Mutating a nanobody against a stress responsive A/B barrel domain

The target is the Stress responsive A/B Barrel Domain from Actinomycetes, and the sequence shown may be one domain of a longer protein.

Target sequence: MTQITHVVLVAWKNGHETADARVGPALRELGRSVPGIVSLVEGRSSSPEGKEDGYDYGFVITFKDASARDAYLPHPHHQVVAGMIGDHAERVLVFDV

Starting nanobody, numbered sequentially along the chain: QVQLQESGGGLEQAGDSLRLSCAASGLTFNVYLPGWFRQAPGKEREFVAYIRVSNGRTYYTNSVKGRFTISRDNAKNTVYLQMNSLKPEDTAVYYCARIGIRETGGDIKIIIYWGQGTQVTVSS

Co-folded model of the target and the binder:
């Protein structure tokens, strides 16, 4: 079984730059409540390279396998947090490897 | 005290329509995602439909797309599931849900309140 690394980058709307104060804790709760999540890391960029391209925030979820990632997508806890992000986000980029 | 009351379940023939209702009272948390789930005998409860409060966007499991419609009436704090073109595989107990967060002292908890469920049976 191959683990899935789910990478999400978020650019907040103008005036919503502190959204991570609520989204971060909600993501950490999500990481504890959804089966098949191996790890979850979230935060603002700490890169010194300045290549964020306007993305302010991101999180990375490691799933035990693709089945776990697929079950996560409709999960009600995920949908709540996705809604919180969508209320505050101008752009969201998703990349799974 | 939160209470969810489902209604509208029953016995139908394949191809018929049915409308489920779920009225809520006593909600004390930020509801983001009213929705419907269902559970067939011997199976796990599965997602059927959500409607996002902030923008009205709807979301459906693949097997019901084009046949079921979720909607809400904010004045009555009520969520509906219009079920058209019913099939025998739609037979299940249908649960309404209110999904959101509660924030206390910087802590955030994801909260799901469930209704008691209403039986929908579709015969061929």
């Amino acid at each position: 079984m191959t683990q899935i690394t789910h990478v999400v980058l978020v650019a907040w709307k103008n005036g919503h730059e502190t959204a991570d104060a609520r989204v971060g804790p909600a993501l950490r709760e999500l990481g504890r409540s959804v089966p098949g999540i191996v790890s979850l890391v979230e935060g603002r960029s700490s890169s010194p390279e300045g290549k964020e391209d306007g993305y302010d925030y991101g999180f990375v979820i490691t799933f035990k396998d693709a089945s776990a990632r697929d079950a996560y997508l409709p999960h009600p806890h995920h949908q709540v947090v996705a809604g919180m992000i969508g209320d505050h986000a101008e752009r969201v980029l998703v990349f799974d490897v | 005290q939160v209470q969810l009351q489902e209604s509208g379940g029953g016995l139908e023939q394949a191809g018929d329509s049915l409308r489920l209702s779920c009225a809520a009272s006593g909600l004390t948390f930020n509801v983001y995602l009213p929705g419907w789930f269902r559970q067939a005998p011997g199976k796990e409860r599965e997602f059927v439909a959500y409607i996002r409060v902030s923008n009205g966007r709807t979301y459906y499991t693949n097997s019901v797309k084009g046949r079921f419609t979720i909607s809400r009436d904010n004045a009555k704090n009520t969520v509906y599931l219009q079920m058209n073109s019913l099939k025998p595989e739609d037979t299940a107990v249908y649960y309404c849900a209110r999904i959101g967060i509660r924030e206390t002292g910087g802590d955030i908890k994801i909260i799901i309140y469930w209704g008691q469920g209403t039986q929908v049976t579709v015969s061929s």

The structures and binding effects described here are all computed predictions; none of them has been measured.

The first candidate carries I99F/I112T, two mutations in CDR3. In the starting design, the binder's Ile99 packs against Pro76 and Val80 of the target, while Ile112 rests on Pro76 and His77. What happens when one aliphatic side chain becomes aromatic and the other becomes small and polar? The result is a clear predicted gain, and this candidate becomes the parent. Phe99 now sits against Pro76 alone, and Thr112 forms a hydrogen bond to His77. Nearby, the binder's Leu33 and Ile101 both reach Val80, although Ile101 gives up Met84. A likely reason is that an aromatic ring suits a proline surface and a hydroxyl suits a histidine, but the two mutations arrive together and their shares can't be separated.

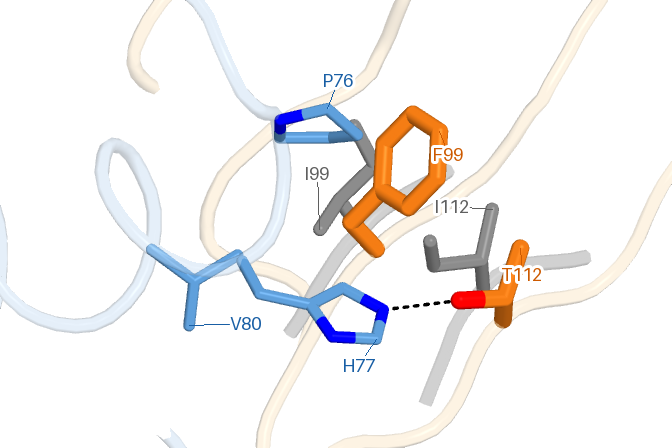
Close-up of I99F/I112T near target residues Pro76, His77 and Val80, with the old side chains in gray, the new ones in orange and the target's residues in blue. These views use one predicted model apiece and draw its polar contacts as dashes; a bond that most other predictions lack is treated as absent in the text.

In CDR2, the parent's Ser54 makes a hydrogen bond to Asp87, an acidic residue on a target helix. S54N puts a longer polar side chain there. Does the extra reach matter? Predicted affinity is about the same, so the parent stays. Asn54 keeps the hydrogen bond to Asp87 and adds some packing against it. Both side chains are neutral and polar, which probably explains why one can stand in for the other.

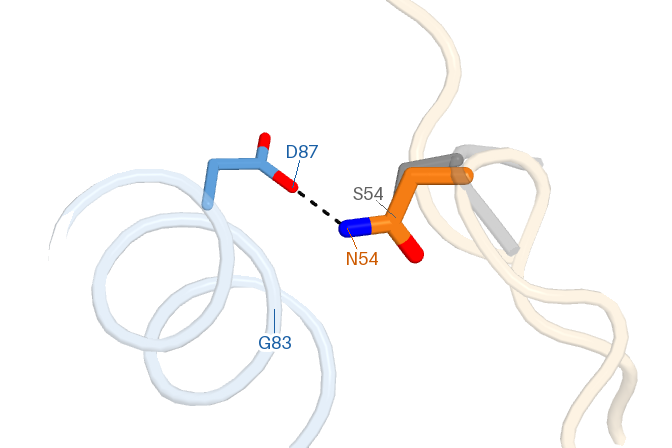
Close-up of S54N near target residues Gly83 and Asp87.

The next candidate combines Y50P/Y59N in CDR2 with I110M in CDR3. In the parent, the side chain of Tyr50 hydrogen-bonds to the backbone of Pro74 and packs on Pro76 and Gln79. Tyr59 has no steady contact with the target, and Ile110 sits among Glu29, Leu30 and His77. How does the complex respond to all three? There is a large predicted loss, and the model no longer places the binder with confidence, so there are no new contacts to read. The parent is kept. Proline has neither the ring nor the hydroxyl of Tyr50, which may well contribute, but this candidate alone can't assign the blame.

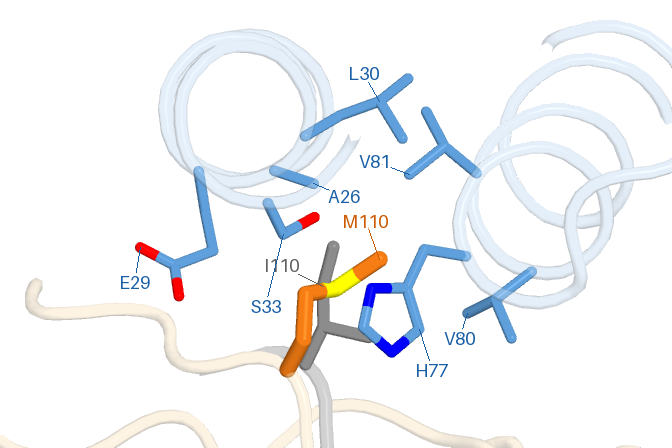
Close-up of I110M near target residues Ala26, Glu29, Leu30, Ser33, His77, Val80 and Val81.

Now consider R52H/I110H, which places a histidine in CDR2 and another in CDR3. The parent's Arg52 hydrogen-bonds to Gln79, through both its side chain and its backbone, and packs on Gly83. Ile110 still touches Glu29, Leu30 and His77. Can histidine serve at both places? This candidate is predicted to stabilize the complex, a clear improvement, and it becomes the parent. His52 keeps a hydrogen bond to the side chain of Gln79 and packs on it. His110 stays against Glu29 and His77, loses Leu30, and gains a hydrogen bond to Ser33. Elsewhere, Tyr59 now packs on Gln79 and Ile101 on Met84. Histidine can pack and hydrogen-bond at once, which plausibly helps, though the two changes remain unseparated.

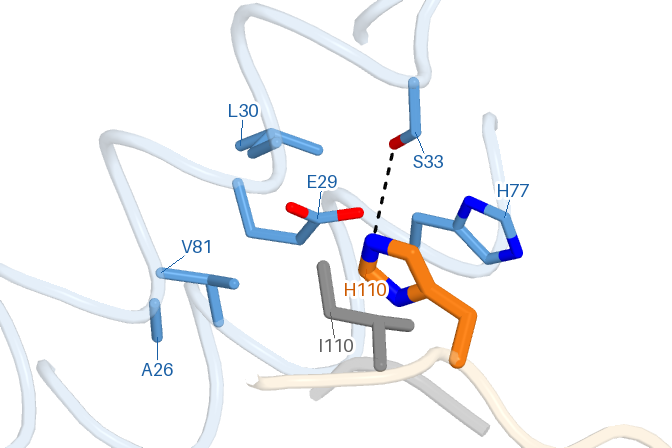
Close-up of I110H near target residues Ala26, Glu29, Leu30, Ser33, His77 and Val81.

H52V/F99W alters two positions that have already changed once. In the parent, His52 hydrogen-bonds to and packs on Gln79, and Phe99 packs on Pro76. Would an aliphatic residue at 52 and a larger aromatic one at 99 do as well? The prediction is a large loss, again without a confident placement of the binder, and the parent stands. Valine can't hydrogen-bond to Gln79 through its side chain, and tryptophan is bulkier than phenylalanine. Either could be responsible, and nothing here tells them apart.

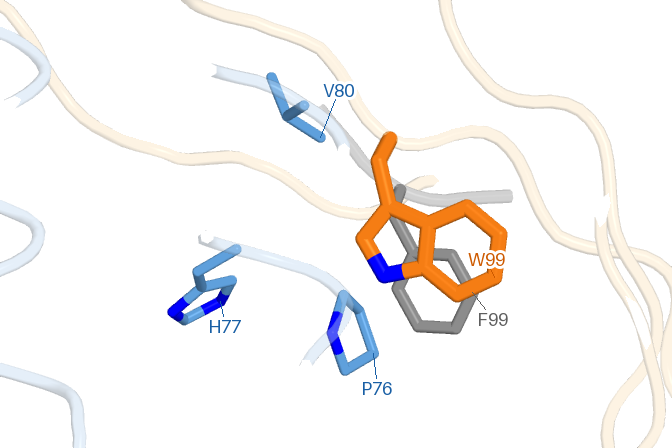
Close-up of F99W near target residues Pro76, His77 and Val80.

Y50F is a small, informative change: it removes a single hydroxyl from CDR2 and keeps the ring. The parent's Tyr50 uses its side chain to hydrogen-bond to the backbone of Pro74, in a target loop, and packs on Pro76 and Gln79. How much is that hydroxyl worth? Predicted affinity is clearly lower, and the parent is retained. Phe50 still packs on Pro76 and Gln79, but the hydrogen bond to Pro74 is gone. Since the other contacts survive, the missing bond is the likeliest cause in this parent.

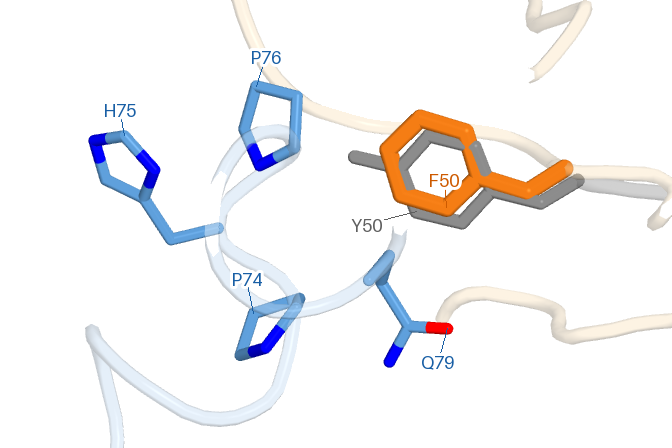
Close-up of Y50F near target residues Pro74, His75, Pro76 and Gln79.

Leu33, in CDR1, packs on Gln79 and Val80 of the target. L33R replaces this compact, greasy side chain with a long, positively charged one. Can the site take it? The mutation brings a large predicted loss, with no reliable pose of the complex, so the parent is unchanged. The probable reason is that a charged side chain is a poor replacement for an aliphatic one beside Val80.

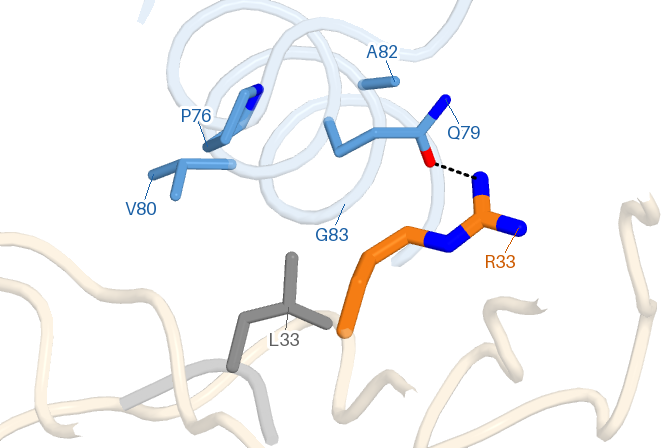
Close-up of L33R near target residues Pro76, Gln79, Val80, Ala82 and Gly83.

Position 110 comes up again with H110F. The parent's His110 packs on Glu29 and His77 and hydrogen-bonds to Ser33. Phenylalanine gives up that bond and offers a larger, nonpolar ring. Which counts for more? Here the ring does: there is a clear predicted gain, and the candidate becomes the parent. Phe110 packs on Glu29, Leu30, Ser33, His77, Val80 and Val81. This part of the target, formed by two helices, includes several nonpolar side chains, and a greasy ring can probably cover more of them than histidine does.

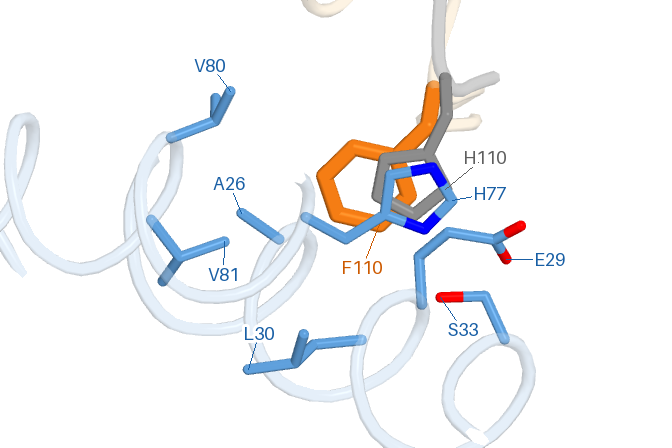
Close-up of H110F near target residues Ala26, Glu29, Leu30, Ser33, His77, Val80 and Val81.

Is it the ring that matters, or just a hydrophobic side chain? F110I puts the question directly, starting from a Phe110 that touches Glu29, Leu30, Ser33, His77, Val80 and Val81. The mutation is predicted to destabilize the complex by a large margin, and the parent remains. Ile110 keeps Glu29, Leu30 and His77 but loses Ser33, Val80 and Val81. The binder's Tyr32 picks up a hydrogen bond to Arg22 and packing on Val80 and Gly83, without making up the deficit. Isoleucine is hydrophobic but smaller and not aromatic, so it likely fills this site less fully.

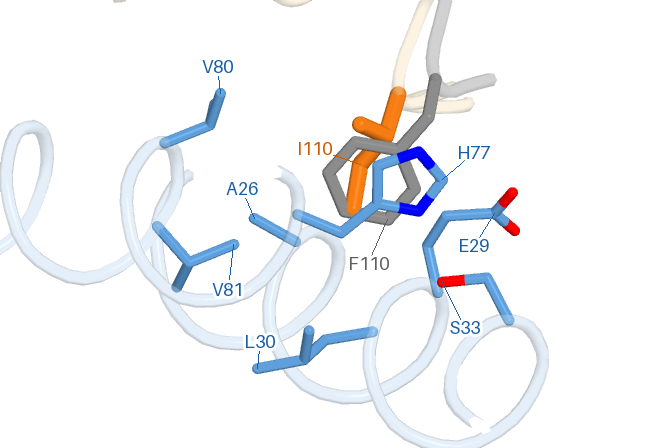
Close-up of F110I near target residues Ala26, Glu29, Leu30, Ser33, His77, Val80 and Val81.

The pair N55K/I108R adds two positive charges. In the parent, Asn55 in CDR2 only grazes Asp87, and Ile108 in CDR3 packs on Pro25, Ala26 and Glu29. Does the added charge change the balance? Overall, predicted affinity barely moves, and the parent is kept. Lys55 reaches the backbone of Gly86 with a hydrogen bond, but it also sits near the target's Lys13, a like charge. Arg108 still packs on Pro25 and Ala26, though no longer on Glu29. The favorable and unfavorable changes may cancel out, but a combined result can't prove it.

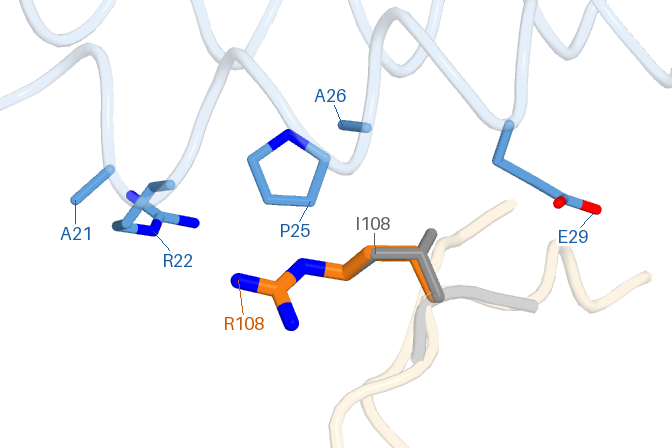
Close-up of I108R near target residues Ala21, Arg22, Pro25, Ala26 and Glu29.

V31R changes a CDR1 residue that makes no steady contact with the target. Could a long, charged side chain find a partner? It doesn't, and the prediction shows no real change, so the parent stays. Arg31 has no steady contact either, and the only shift is that Ile108 loses its packing on Glu29. A side chain that stays clear of the target has little to add or take away.

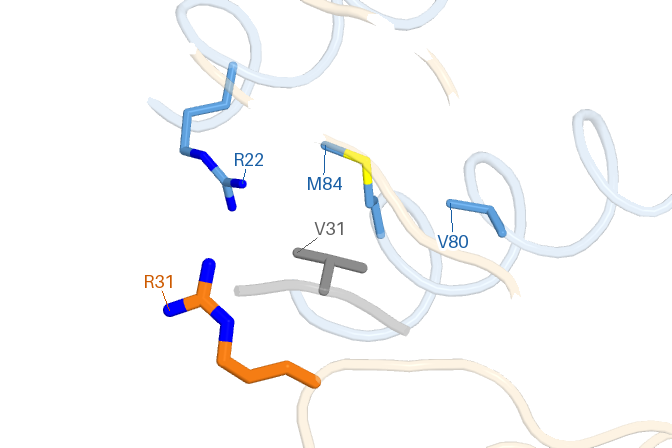
Close-up of V31R near target residues Arg22, Val80 and Met84.

Y50F returns, this time in a parent that has Phe110 rather than His110. Tyr50 makes the same contacts as before: a side-chain hydrogen bond to the backbone of Pro74, and packing on Pro76 and Gln79. What does losing the hydroxyl cost in this setting? Very little, it seems: predicted affinity is about the same, and the parent is retained. Phe50 again keeps Pro76 and Gln79 and loses the bond to Pro74. The contacts at position 50 don't explain why the outcome differs from the earlier one, so the value of this hydrogen bond remains uncertain.

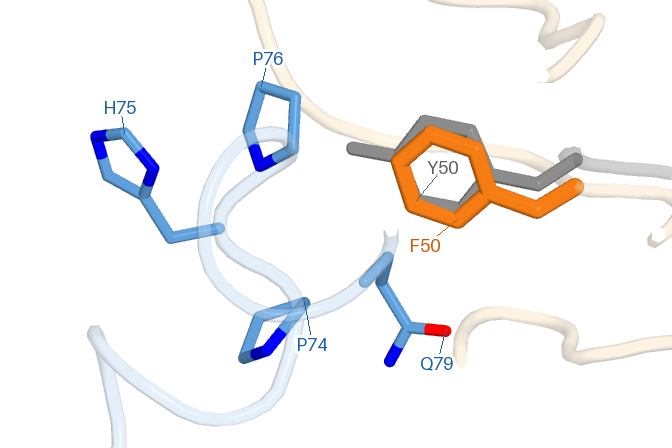
Close-up of Y50F, in the parent with Phe110, near target residues Pro74, His75, Pro76 and Gln79.

Three mutations come together in N30D/Y32R/I101V. In the parent, neither Asn30 nor Tyr32, both in CDR1, has a steady contact with the target, while Ile101 in CDR3 packs on Met84. What do two new charges and a trimmed aliphatic side chain achieve? The candidate shows a clear predicted gain and becomes the parent. Asp30 forms a salt bridge with Arg22. Arg32 forms one with Asp87 and packs on Val80 and Met84, despite lying near Arg22, a like charge. Val101 makes only slight contact with the target, and Leu33 now also packs on Pro76. Pairing opposite charges is a reasonable explanation, but which mutation matters most is still open.

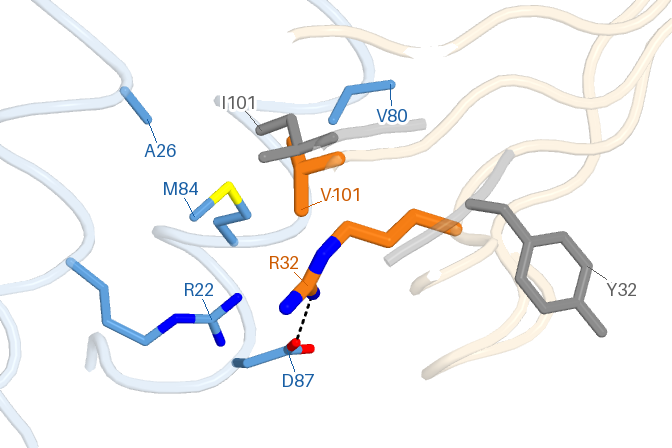
Close-up of Y32R/I101V near target residues Arg22, Ala26, Val80, Met84 and Asp87.

E103F/F110I works on CDR3. The parent's Glu103 packs on Arg22 and forms a salt bridge with it, and Phe110 covers Glu29, Leu30, His77, Val80 and Val81. Can an aromatic residue at 103 offset isoleucine at 110? Predicted affinity is clearly lower, and the parent holds its place. Phe103 still packs on Arg22 but can't form the salt bridge. Ile110 keeps Glu29, Leu30 and His77 and loses both valines, while Thr112 gains a hydrogen bond to His77. The lost charge pair and the smaller side chain both fit the result, and their effects stay mixed.

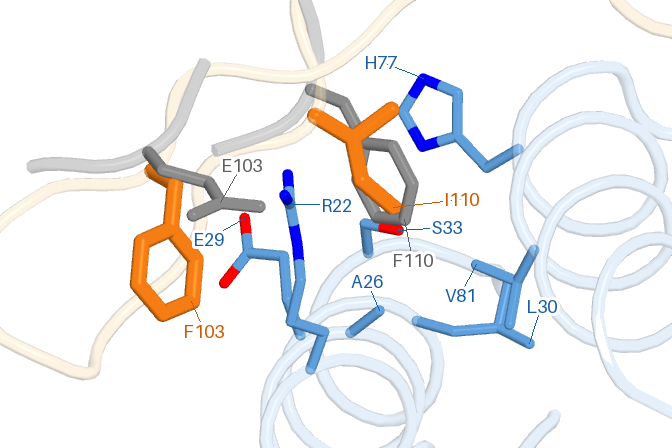
Close-up of E103F/F110I near target residues Arg22, Ala26, Glu29, Leu30, Ser33, His77 and Val81.

R32Y/L33R in effect moves the arginine along by one residue in CDR1. In the parent, Arg32 has its salt bridge with Asp87 and packs on Val80 and Met84, and Leu33 packs on Pro76, Gln79 and Val80. Does it matter which position holds the charge? The prediction is a large loss, and the parent stays. Tyr32 hydrogen-bonds to Arg22 and packs on Val80, Gly83, Met84 and Asp87. Arg33 hydrogen-bonds to Gln79 and packs on Gln79 and Ala82. Around them, His52 leaves Gln79 for Gly83 and Asp87, and Tyr50 loses Pro76. New contacts form, then, but the salt bridge and Leu33's nonpolar packing are gone, which may outweigh them.

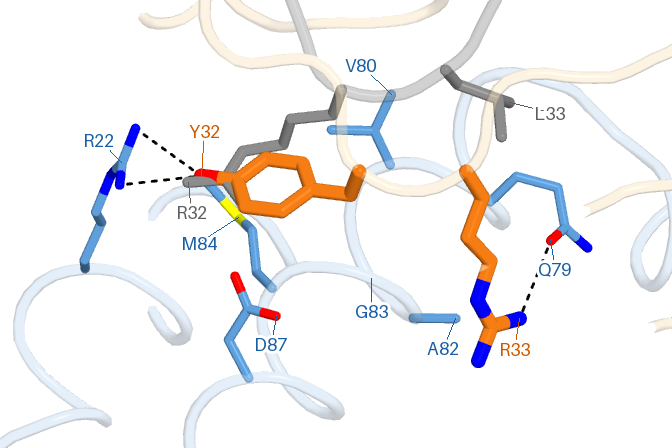
Close-up of R32Y/L33R near target residues Arg22, Gln79, Val80, Ala82, Gly83, Met84 and Asp87.

With Y50I, CDR2 loses the aromatic ring as well as the hydroxyl. Tyr50 still hydrogen-bonds to the backbone of Pro74 and packs on Pro76 and Gln79. Can an aliphatic side chain hold this spot? Predicted affinity falls by a large amount, and the parent is kept. Ile50 packs only on Gln79. The disturbance spreads, as Ser54 loses its hydrogen bond to Asp87 and Tyr59 its packing on Pro74. Phenylalanine fares better than this at position 50, so the ring is probably the more important part of the tyrosine.

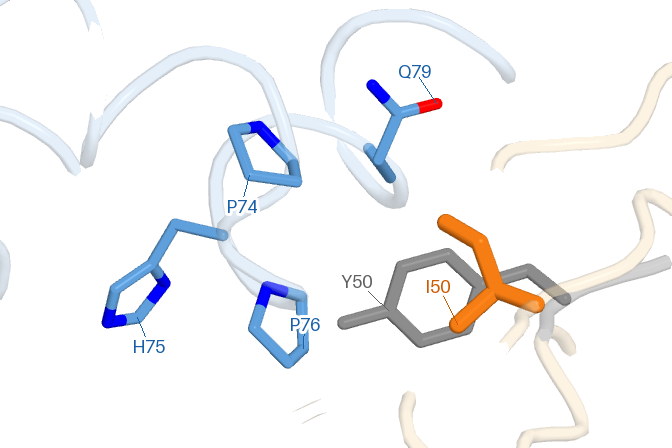
Close-up of Y50I near target residues Pro74, His75, Pro76 and Gln79.

D30G tests the salt bridge between the parent's Asp30 and the target's Arg22 by removing the side chain altogether. How much does the complex depend on it? Hardly at all, by this prediction: affinity is about the same, and the parent remains. Gly30 has no steady contact, while Val101 picks up packing on Met84 and Phe110 on Ser33. The binder's Glu103 also pairs with Arg22, which may make a second acidic partner dispensable.

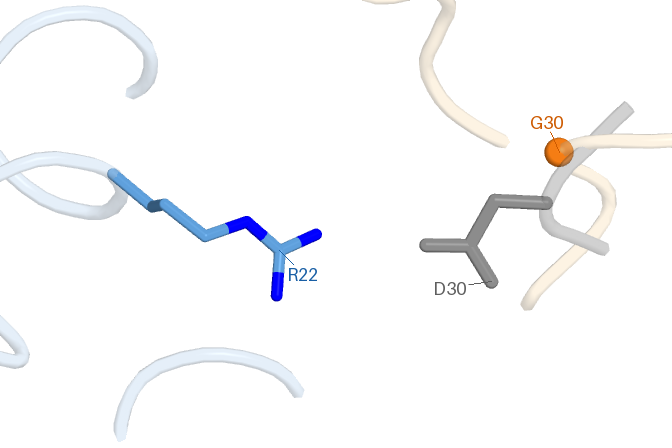
Close-up of D30G near target residue Arg22.

D30N/R32Y/F110I changes three residues that all touch the target in the parent: Asp30 pairs with Arg22, Arg32 pairs with Asp87 and packs on Val80 and Met84, and Phe110 covers Glu29, Leu30, His77, Val80 and Val81. What remains when all three are replaced? The candidate is predicted to destabilize the complex strongly, and the parent is unchanged. Asn30 has no steady contact. Tyr32 hydrogen-bonds to Arg22 and packs on Val80, Gly83 and Met84, and Ile110 again misses both valines. Because D30G alone costs almost nothing, the loss more likely comes from positions 32 and 110, through a missing charge pair and a smaller side chain.

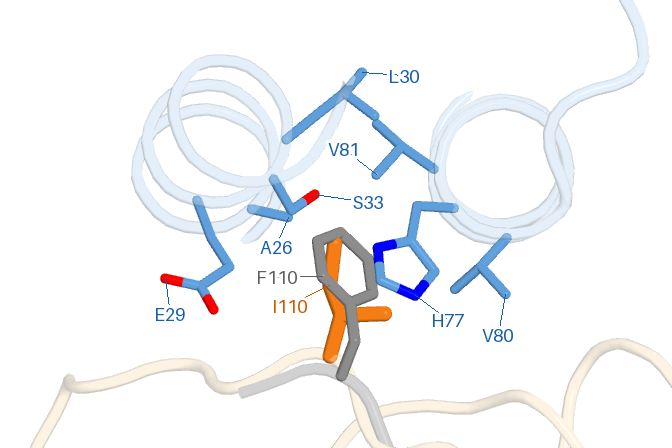
Close-up of F110I near target residues Ala26, Glu29, Leu30, Ser33, His77, Val80 and Val81.

The best design overall is therefore the N30D/Y32R/I101V candidate, which also carries I99F, I112T, R52H and phenylalanine at 110. Its predicted affinity is far higher than that of the starting nanobody.

Final nanobody: QVQLQESGGGLEQAGDSLRLSCAASGLTFDVRLPGWFRQAPGKEREFVAYIHVSNGRTYYTNSVKGRFTISRDNAKNTVYLQMNSLKPEDTAVYYCARFGVRETGGDIKFITYWGQGTQVTVSS

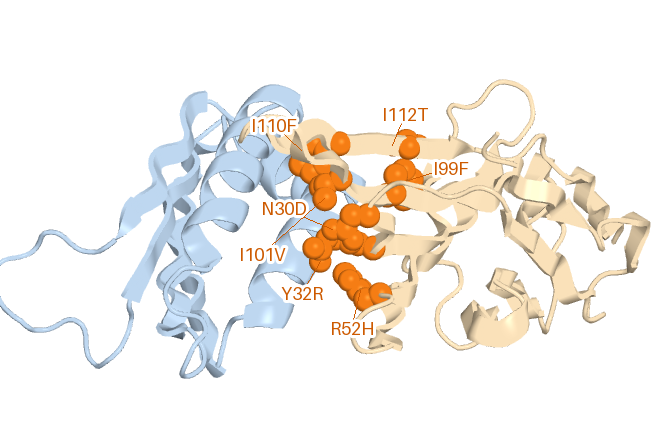
The whole final complex, with the target in pale blue, the binder in pale orange and the side chains that differ from the start shown as orange spheres.

What does this target want from a binder? The predictions favor a large, nonpolar aromatic side chain at position 110, set against Leu30, His77, Val80 and Val81. Phenylalanine beats histidine there, and isoleucine alone is much worse. Position 50 favors an aromatic ring over Pro76 and Gln79. Tyrosine is the safest choice, since losing its hydroxyl costs affinity in one parent and almost nothing in another, while isoleucine does badly. Position 33 should stay aliphatic: arginine is predicted to be very harmful alone, and the pair that includes it also fails.

Charge seems to help at the edges. Arginine at 32 can pair with Asp87, and glutamate at 103 with Arg22, but both were tested only alongside other mutations, so their individual worth is unproven. The same caution applies to phenylalanine at 99, threonine at 112 and histidine at 52, which all come from successful pairs. Positions 30, 31 and 54 tolerate the single changes tried in these parents, and 55 and 108 tolerate theirs as a pair. The predictions advise against putting a charge in place of Leu33, shrinking the ring at 110, or giving up the ring at 50.